The surface covered by the antibody in this run was mostly helical, a mix of charged, polar, aliphatic and aromatic side chains bordered by loops. It belonged to a stress-response A/B barrel domain-containing protein from Hyphomicrobiales. Every structure and outcome here came from prediction, and no affinity was measured.

The target sequence: MQHMAVFNLRYAPESSEEASFIKTIEYLGTLQGVKNYKVWRQTGAQADFAFAISMEFETVADFRSYMLNEDHLNFAYDKWYPHIRNSMDINLEEMTDKEVGRP

The starting antibody Fv: VH: EVQLLESGGGLVQPGGSLRLSCAASGFSISRYTMAWVRQAPGKGLEWVSRINKHSNDIHYADSVKGRFTISRDNSKNTLYLQMNSLRAEDTAVYYCAGRRWIAVLVGGRWVVRLIEHWGQGTLVTVSS VL: DIQMTQSPSSLSASVGDRVTITCRASQSIDDFLAWYQQKPGKAPKLLIYKASTLQTGVPSRFSGSGSGTEFSLTISGLQPDDFATYYCQQTLSEPYTFGQGTKVEIK

The two are predicted to dock like this:
């Protein structure tokens, strides 16, 4: 399954605080069960969020373990929330070929 | 019994140095963010410094930056504060504290809780 | 730094009274606010975190409210044991600054 968080920061675009935060969130990619971790910048017009992170988990249970993991929780309260103005979580599973009507 | 016990306080001249220790018993500091908080006699609380469990995310109040160094030795279950270039305004009781966010299952729901421990403090007096 | 301003600096009240202490942040801290009780010669004791979550073992007569920049601690039915100084602390970002304190005296 795919987990994404789209977010805006409390800081001005291109500030030193922005650059520092983007470097800091690389930590999330090192956590248990996280695969294919990426940090993204929004390039779309009329978008509500300037940045995203994405990661993959083999199972829903692995994702739940990540969300409850103490390293994740303490990072979230110490390093994530202080810098985030607003965010939205997006949790996705790939639709099957049958579900989308592929032969 | 959970306990944090500070030591190493005392009387020191301006410009001098002291090293505070905070020994934990009844729990391991290895999963805690640890901090020092001070209180000048008759005054309010002032946050001084904190260090994460890996010692790779460390912060100081501006009033002590460059003079104080926080460190920890998880194998000895101890937090430290090296205080250099001491000034009269550093006179205070220094408290050690630890905090940890955990998830607990309550009534079939996962909820986030804060665990927090404090020591009883050690007095540092900076005077001629 | 985020400044925390408490009001009042002191108050006197009778056993059984309802008292309210306020705390103002110089910028939004969402709900990242803690309340502490401190008695003379003792370490601070955490009462409330995340603005309104009561710490385990704290009597239910204590309650917290607010978000953004305005917060309050309420003691409903003041007891003799509640004679202490109370501090708010923002816990959003370093330095985790405290308010200047509110001394509660029993008449």
């Amino acid at each position: 399954m795919q987990h994404m968080a789209v977010f805006n920061l409390r800081y001005a675009p291109e500030s030193s605080e922005e650059a520092s935060f983007i470097k800091t969130i690389e930590y999330l990619g090192t956590l248990q069960g996280v695969k294919n971790y990426k940090v993204w910048r929004q390039t779309g017009a009329q978008a509500d969020f300037a940045f995203a992170i994405s990661m993959e988990f083999e199972t829903v249970a692995d994702f739940r373990s990540y969300m409850l993991n103490e390293d994740h929780l303490n990072f979230a309260y110490d390093k994530w929330y202080p810098h985030i103005r607003n965010s939205m979580d997006i949790n996705l599973e790939e639709m099957t070929d049958k579900e989308v009507g592929r032969p | 019994e959970v306990q944090l016990l500070e030591s190493g306080g005392g009387l020191v001249q301006p410009g001098g140095s002291l090293r505070l220790s905070c020994a934990a018993s009844g729990f391991s500091i290895s999963r805690y963010t640890m901090a020092w908080v001070r209180q000048a006699p008759g005054k309010g609380l002032e946050w001084v410094s904190r260090i994460n469990k890996h010692s790779n995310d460390i912060h100081y109040a501006d009033s002590v930056k460059g003079r104080f160094t926080i460190s920890r030795d998880n194998s000895k279950n101890t937090l430290y504060l090296q205080m250099n270039s001491l000034r009269a305004e550093d006179t205070a009781v220094y408290y050690c504290a630890g905090r940890r966010w955990i998830a607990v299952l309550v009534g079939g729901r996962w909820v986030v809780r804060l665990i927090e421990h404090w020591g009883q403090g050690t007095l540092v007096t900076v005077s001629s | 730094d985020i400044q925390m301003t408490q009001s009042p600096s002191s108050l006197s009240a009778s056993v059984g009274d309802r008292v309210t202490i306020t705390c103002r942040a110089s910028q939004s801290i969402d709900d990242f606010l803690a309340w502490y009780q401190q008695k003379p010669g003792k370490a601070p004791k955490l009462l409330i975190y995340k603005a309104s979550t009561l710490q385990t073992g704290v009597p239910s007569r204590f309650s917290g409210s607010g978000s953004g920049t305005e917060f309050s601690l309420t003691i409903s039915g003041l007891q003799p044991d509640d004679f202490a100084t109370y501090y708010c602390q923002q816990t959003l970002s370093e330095p985790y600054t405290f308010g200047q304190g509110t001394k509660v005296e029993i008449k």

Numbering runs sequentially along each chain. Antibody residues carry VH or VL, and unlabelled residues are the target's. A script chose the edits, making each set on the best design so far, the template.

## Step 1: VH 54

We begin in CDR-H2 with VH His54Phe, where the histidine only grazed Tyr27. Computed binding was essentially unchanged, and the template stayed. The phenylalanine packed against Tyr27, but VH Asp57 lost its packing on Lys79, so gain and loss may have cancelled.

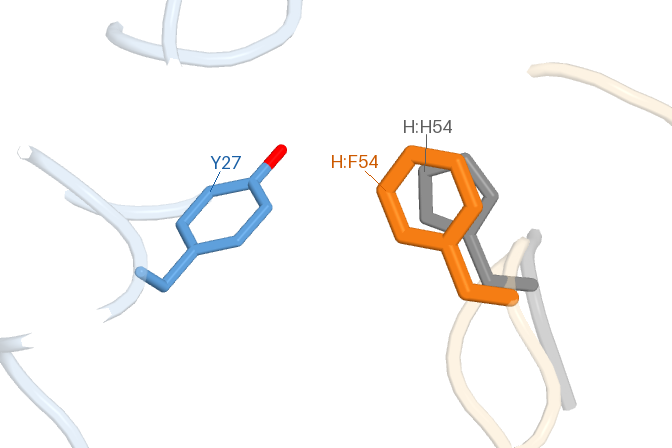
VH His54Phe beside Tyr27, with the old side chain gray, the new one orange and target residues blue. Here and below, any dashes link polar atoms that lie close in one sampled model; a bond that most other predictions lack is treated as absent in the text.

## Step 2: VH 54, 100 and 110

VH His54Phe returned with VH Arg100Tyr and VH Trp110Ser. In CDR-H3, the arginine had formed a salt bridge with Glu70 and the tryptophan had rested on Leu68. The calculation strongly disfavored the trio and found no reliable pose. Since VH His54Phe alone was neutral, suspicion fell on the CDR-H3 edits, perhaps on the uncovering of Leu68.

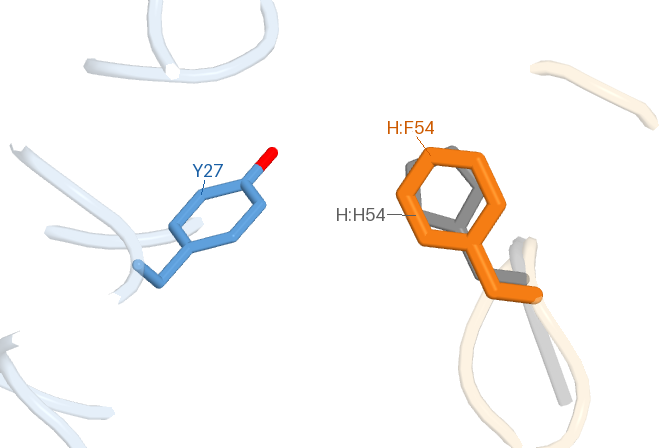
VH His54Phe near Tyr27, with the variant overlaid on the earlier pose.

## Step 3: VH 101 and VL 96

Next came VH Trp101Asn and VL Tyr96Leu. The tryptophan lay against Asn74 and Tyr77 and hydrogen-bonded to Asn74 through the backbone, while the CDR-L3 tyrosine brushed Asp78. Predicted affinity decreased sharply, and the complex could not be placed with confidence. Losing the broad indole ring was a plausible cause, though neither edit was tested alone.

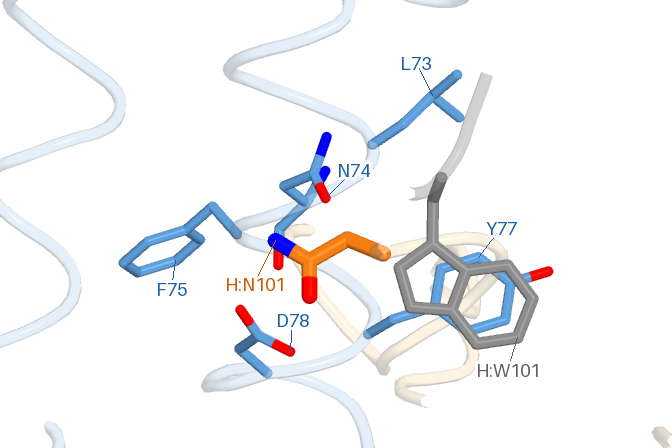
VH Trp101Asn overlaid on the earlier pose, with Leu73, Asn74, Tyr77 and Asp78.

## Step 4: VH 100

VH Arg100Leu replaced the arginine that paired with Glu70. Computed binding went up, and this became the template. The leucine packed against Glu70. Glutamate has a short hydrocarbon stem, and covering it may have been worth more than an ion pair competing with water.

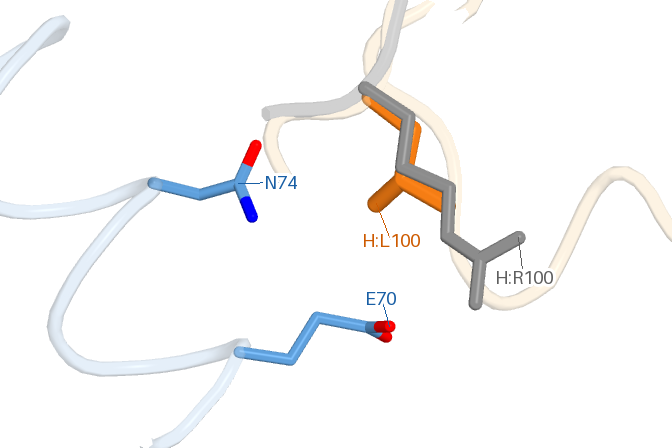
VH Arg100Leu beside Glu70 and Asn74.

## Step 5: VH 31, 100 and 101

This step combined VH Arg31Lys, VH Leu100Arg and VH Trp101Pro. The CDR-H1 arginine had a salt bridge to Glu70, the leucine packed on that same glutamate, and the tryptophan covered Leu73, Asn74 and Tyr77. The set was predicted to impair binding and was dropped. VH Arg100 regained its bridge, but the lysine and proline made only glancing contact, and the backbone hydrogen bond disappeared. Any of these changes could have contributed.

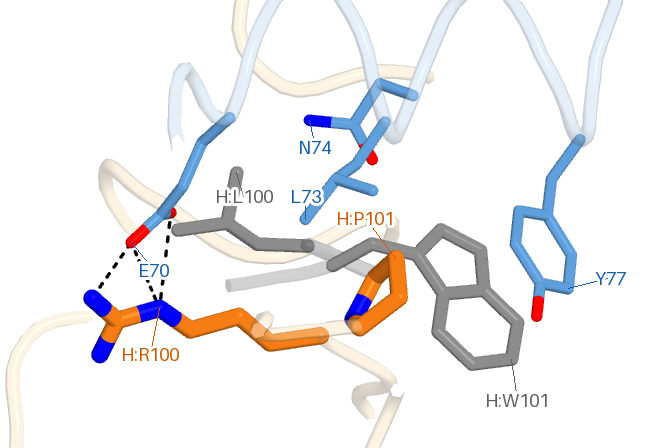
VH Trp101Pro and VH Leu100Arg against Glu70, Leu73, Asn74 and Tyr77.

## Step 6: VH 31, VL 32 and VL 92

VH Arg31Pro came with VL Phe32Tyr in CDR-L1 and VL Leu92Met in CDR-L3. The old residues touched Glu70, Tyr81 and Pro82, respectively. The combination was expected to hurt. The tyrosine added packing on Pro82 and the methionine on Arg10, but Glu70 lost both its salt bridge and its packing with VH Leu100, which probably outweighed those gains.

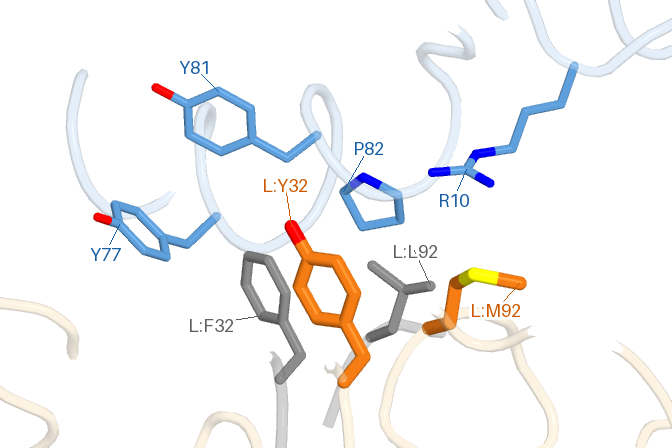
VL Phe32Tyr and VL Leu92Met among Arg10, Tyr77, Tyr81 and Pro82.

## Step 7: VH 100, VH 102 and VL 92

Here the edits were VH Leu100Arg, VH Ile102Gly and VL Leu92Phe. The leucines had packed on Glu70 and Pro82, respectively, and the isoleucine had skimmed Glu70 and Leu73. Computed binding went far down, leaving no trustworthy pose. The edits undid the earlier leucine substitution, and glycine may also have loosened CDR-H3.

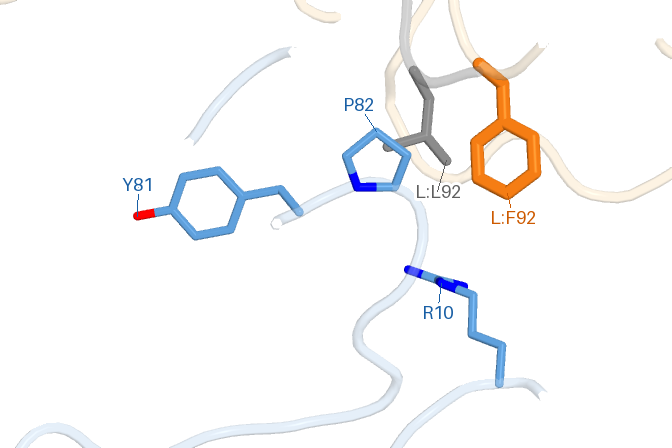
VL Leu92Phe near Arg10, Tyr81 and Pro82.

## Step 8: VL 32

VL Phe32His changed the ring that sat against Tyr81. Predicted affinity held about level, so the template was kept. Histidine packed on both Tyr77 and Tyr81, while VH Val112 came away from Tyr77. A smaller, more polar ring apparently served about as well.

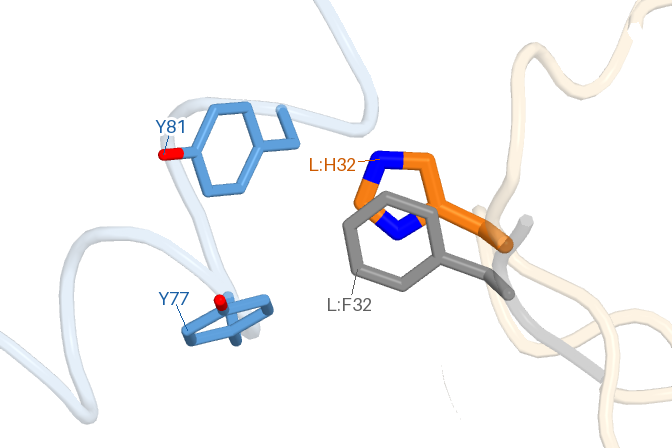
VL Phe32His beside Tyr77 and Tyr81.

## Step 9: VH 105 and VL 92

VH Leu105Val, at a CDR-H3 position with no lasting target contact, accompanied VL Leu92Phe, where leucine rested on Pro82. The pair was disfavored by the calculation. The valine remained out of contact, and the phenylalanine packed on Arg10 as well as Pro82. These contacts did not explain the decline.

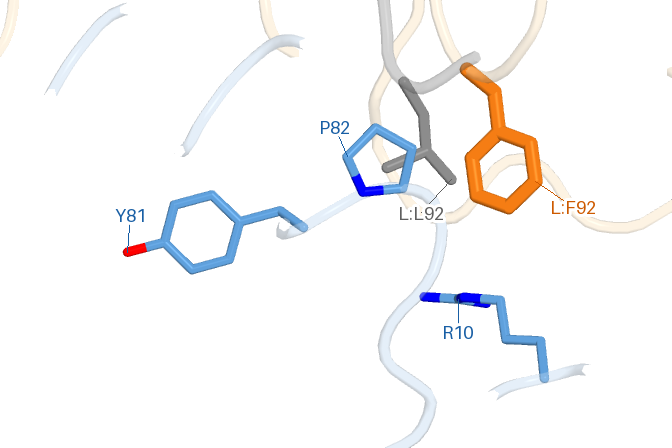
VL Leu92Phe with Arg10, Tyr81 and Pro82.

## Step 10: VH 112 and VL 32

VH Val112Leu and VL Phe32Val altered the residues lying on Tyr77 and Tyr81, respectively. Together they were predicted to impair binding severely, and no dependable pose emerged. Valine may have been a poor substitute for a flat ring, or leucine may have crowded Tyr77.

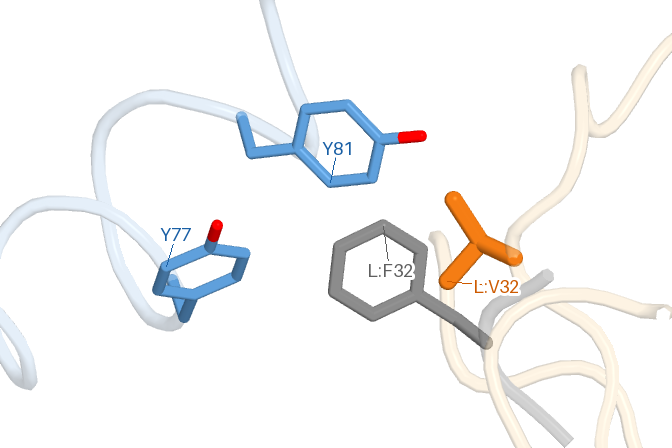
VL Phe32Val near Tyr77 and Tyr81.

## Step 11: VH 33, 54 and 103

We turn to VH Thr33Asn, VH His54Asn and VH Ala103Phe. The threonine and histidine had only light contact with Asp78 and Tyr27, respectively, and the CDR-H3 alanine sat on Leu68. Predicted affinity increased, and all three entered the template.

VH Asn33 hydrogen-bonded to Asp78, VH Asn54 made no steady contact, and VH Phe103 spanned Leu68 and Leu73. In addition, VH Arg50 formed a salt bridge with Asp78 and VH Val112 reached Leu73. Covering the leucines and giving the aspartate polar partners both made chemical sense, but the credit could not be divided.

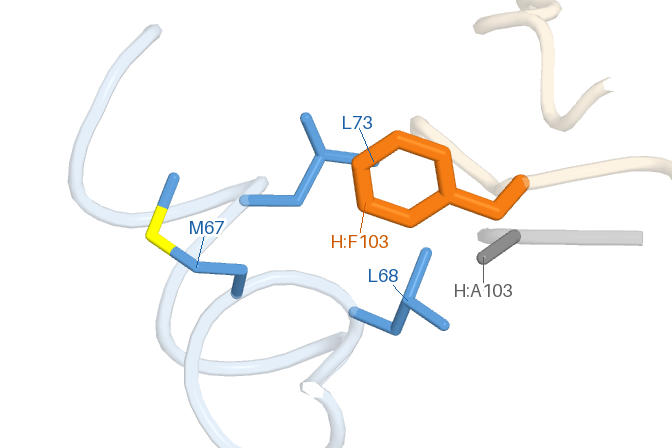
VH Ala103Phe beside Met67, Leu68 and Leu73.

## Step 12: VH 100

VH Leu100Arg, now on its own, replaced the leucine lying against Glu70. Computed binding went down. The arginine both packed on Glu70 and formed a salt bridge, so contacts alone did not account for this. The cost of stripping water from a long, flexible, charged side chain may have mattered.

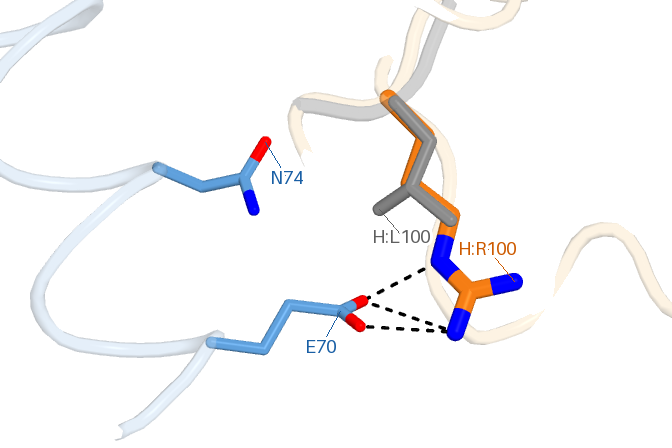
VH Leu100Arg beside Glu70 and Asn74.

## Step 13: VH 31, VH 33 and VL 92

VH Arg31Tyr, VH Asn33Trp and VL Leu92Tyr brought in three aromatics. The outgoing residues had supplied a salt bridge to Glu70, a hydrogen bond to Asp78 and packing on Pro82. The calculation heavily disfavored the result and gave no confident placement. Two acidic residues had presumably lost polar partners, and the rings may have been too bulky.

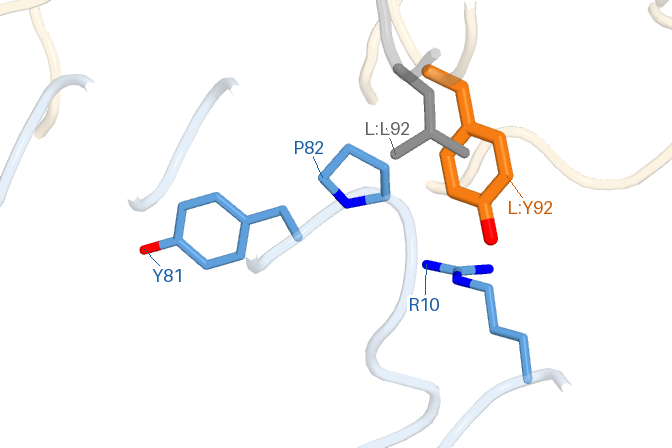
VL Leu92Tyr overlaid on the earlier pose, near Arg10, Tyr81 and Pro82.

## Step 14: VH 100 and VL 28

VH Leu100Ser removed the leucine on Glu70, while VL Ser28Tyr changed a CDR-L1 residue with no steady contact. Predicted affinity decreased steeply. The serine merely brushed Asn74, and the tyrosine Arg10. VL Phe32 shifted its packing from Tyr77 to Pro82, and new polar contacts joined VH Trp101 to Asp78 and VL Glu94 to Lys79. These apparently could not make up for the lost packing.

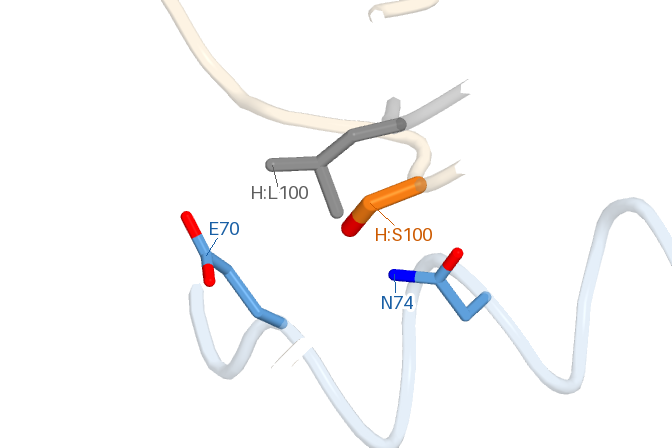
VH Leu100Ser near Glu70 and Asn74.

## Step 15: VH 100

VH Leu100His put an imidazole where leucine had packed on Glu70. This edit was expected to hurt a great deal. Histidine hydrogen-bonded to Glu70 and Asn74, but the packing there was gone, and VL Phe32 lost its hold on Tyr77. The position seemed to prefer a nonpolar fit to polar bonds.

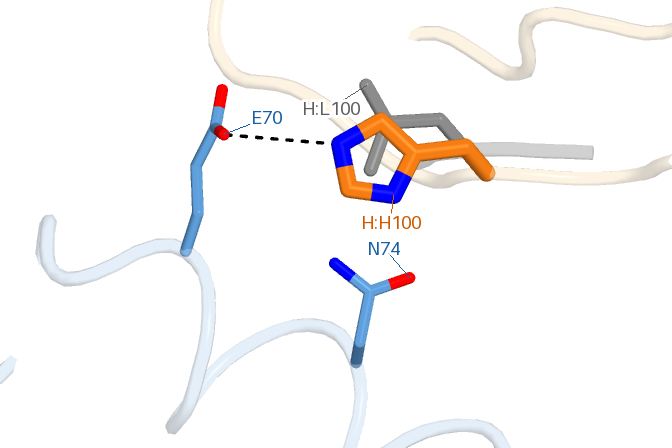
VH Leu100His with Glu70 and Asn74.

## Step 16: VH 59 and VL 32

VH His59Trp, at a CDR-H2 position without steady contact, was paired with VL Phe32His, whose phenylalanine now lay on Tyr77 and Tyr81. The pair was favored by the calculation and became the template.

The histidine kept both tyrosine contacts, and the tryptophan made no lasting ones. VL Lys50 gained a hydrogen bond to Tyr77 and VL Leu92 reached Tyr81, while VH Arg50 lost its bridge to Asp78. VL Phe32His had been neutral on an earlier template, so the gain might reflect an indirect effect of the tryptophan, the changed background, or both.

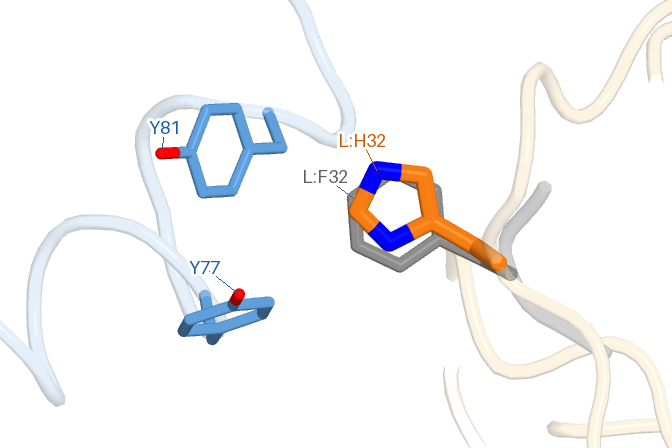
VL Phe32His against Tyr77 and Tyr81.

## Step 17: VH 53, VH 100 and VL 92

VH Lys53Gly, VH Leu100Val and VL Leu92Asn replaced a CDR-H2 lysine paired with Asp71, the leucine on Glu70, and the leucine on Tyr81 and Pro82. Computed binding went down markedly. Glycine made no steady contact, and the other two only grazed the target. VH Ile102 settled on Glu70, but VL His32 and VL Lys50 both lost their contacts with Tyr77. The losses probably added up.

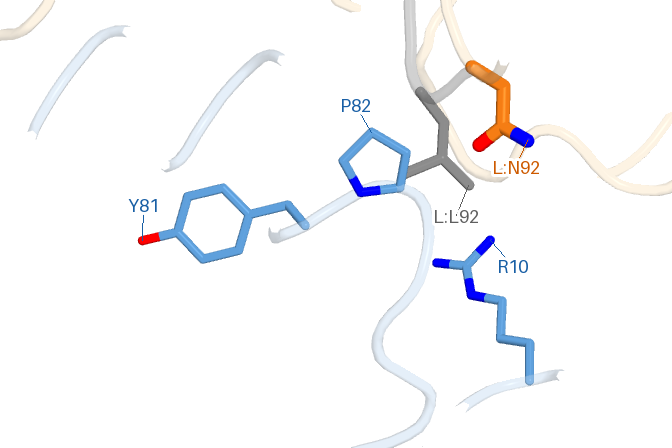
VL Leu92Asn near Arg10, Tyr81 and Pro82.

## The design and the target

The best design was the template from step 16, carrying VH Thr33Asn, VH His54Asn, VH His59Trp, VH Arg100Leu, VH Ala103Phe and VL Phe32His. It was predicted to bind far better than the start, with a confidently modelled interface.

Its sequence: VH: EVQLLESGGGLVQPGGSLRLSCAASGFSISRYNMAWVRQAPGKGLEWVSRINKNSNDIWYADSVKGRFTISRDNSKNTLYLQMNSLRAEDTAVYYCAGRLWIFVLVGGRWVVRLIEHWGQGTLVTVSS VL: DIQMTQSPSSLSASVGDRVTITCRASQSIDDHLAWYQQKPGKAPKLLIYKASTLQTGVPSRFSGSGSGTEFSLTISGLQPDDFATYYCQQTLSEPYTFGQGTKVEIK

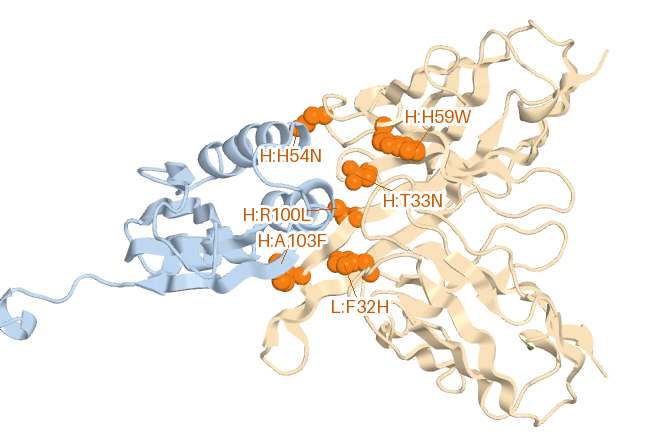
The final complex, with the target pale blue, the antibody pale orange and side chains that differ from the start as orange spheres.

So what did this target want? The predictions favored a largely nonpolar CDR-H3 over the helical face. The clearest evidence was at VH 100, where leucine against Glu70 outranked arginine and histidine in single edits. Beside it, VH Trp101, VH Phe103, VH Trp110 and VH Val112 together covered Leu68, Leu73, Asn74 and Tyr77. The favored designs also had a ring at VL 32 against Tyr81, either phenylalanine or histidine, and leucine at VL 92 on Pro82.

Polar partners completed the modelled interface: VH Arg31 for Glu70, VH Lys53 for Asp71, VH Asn33 for Asp78, VH Asp57 for Lys79, VL Asp30 for Arg10 and VL Lys50 for Tyr77.

The predictions argued against shrinking the CDR-H3 tryptophans or replacing VH Arg31 or VL Leu92, although those edits were only tested in combinations. Most directly, they argued against trading leucine's packing at VH 100 for a salt bridge or hydrogen bonds.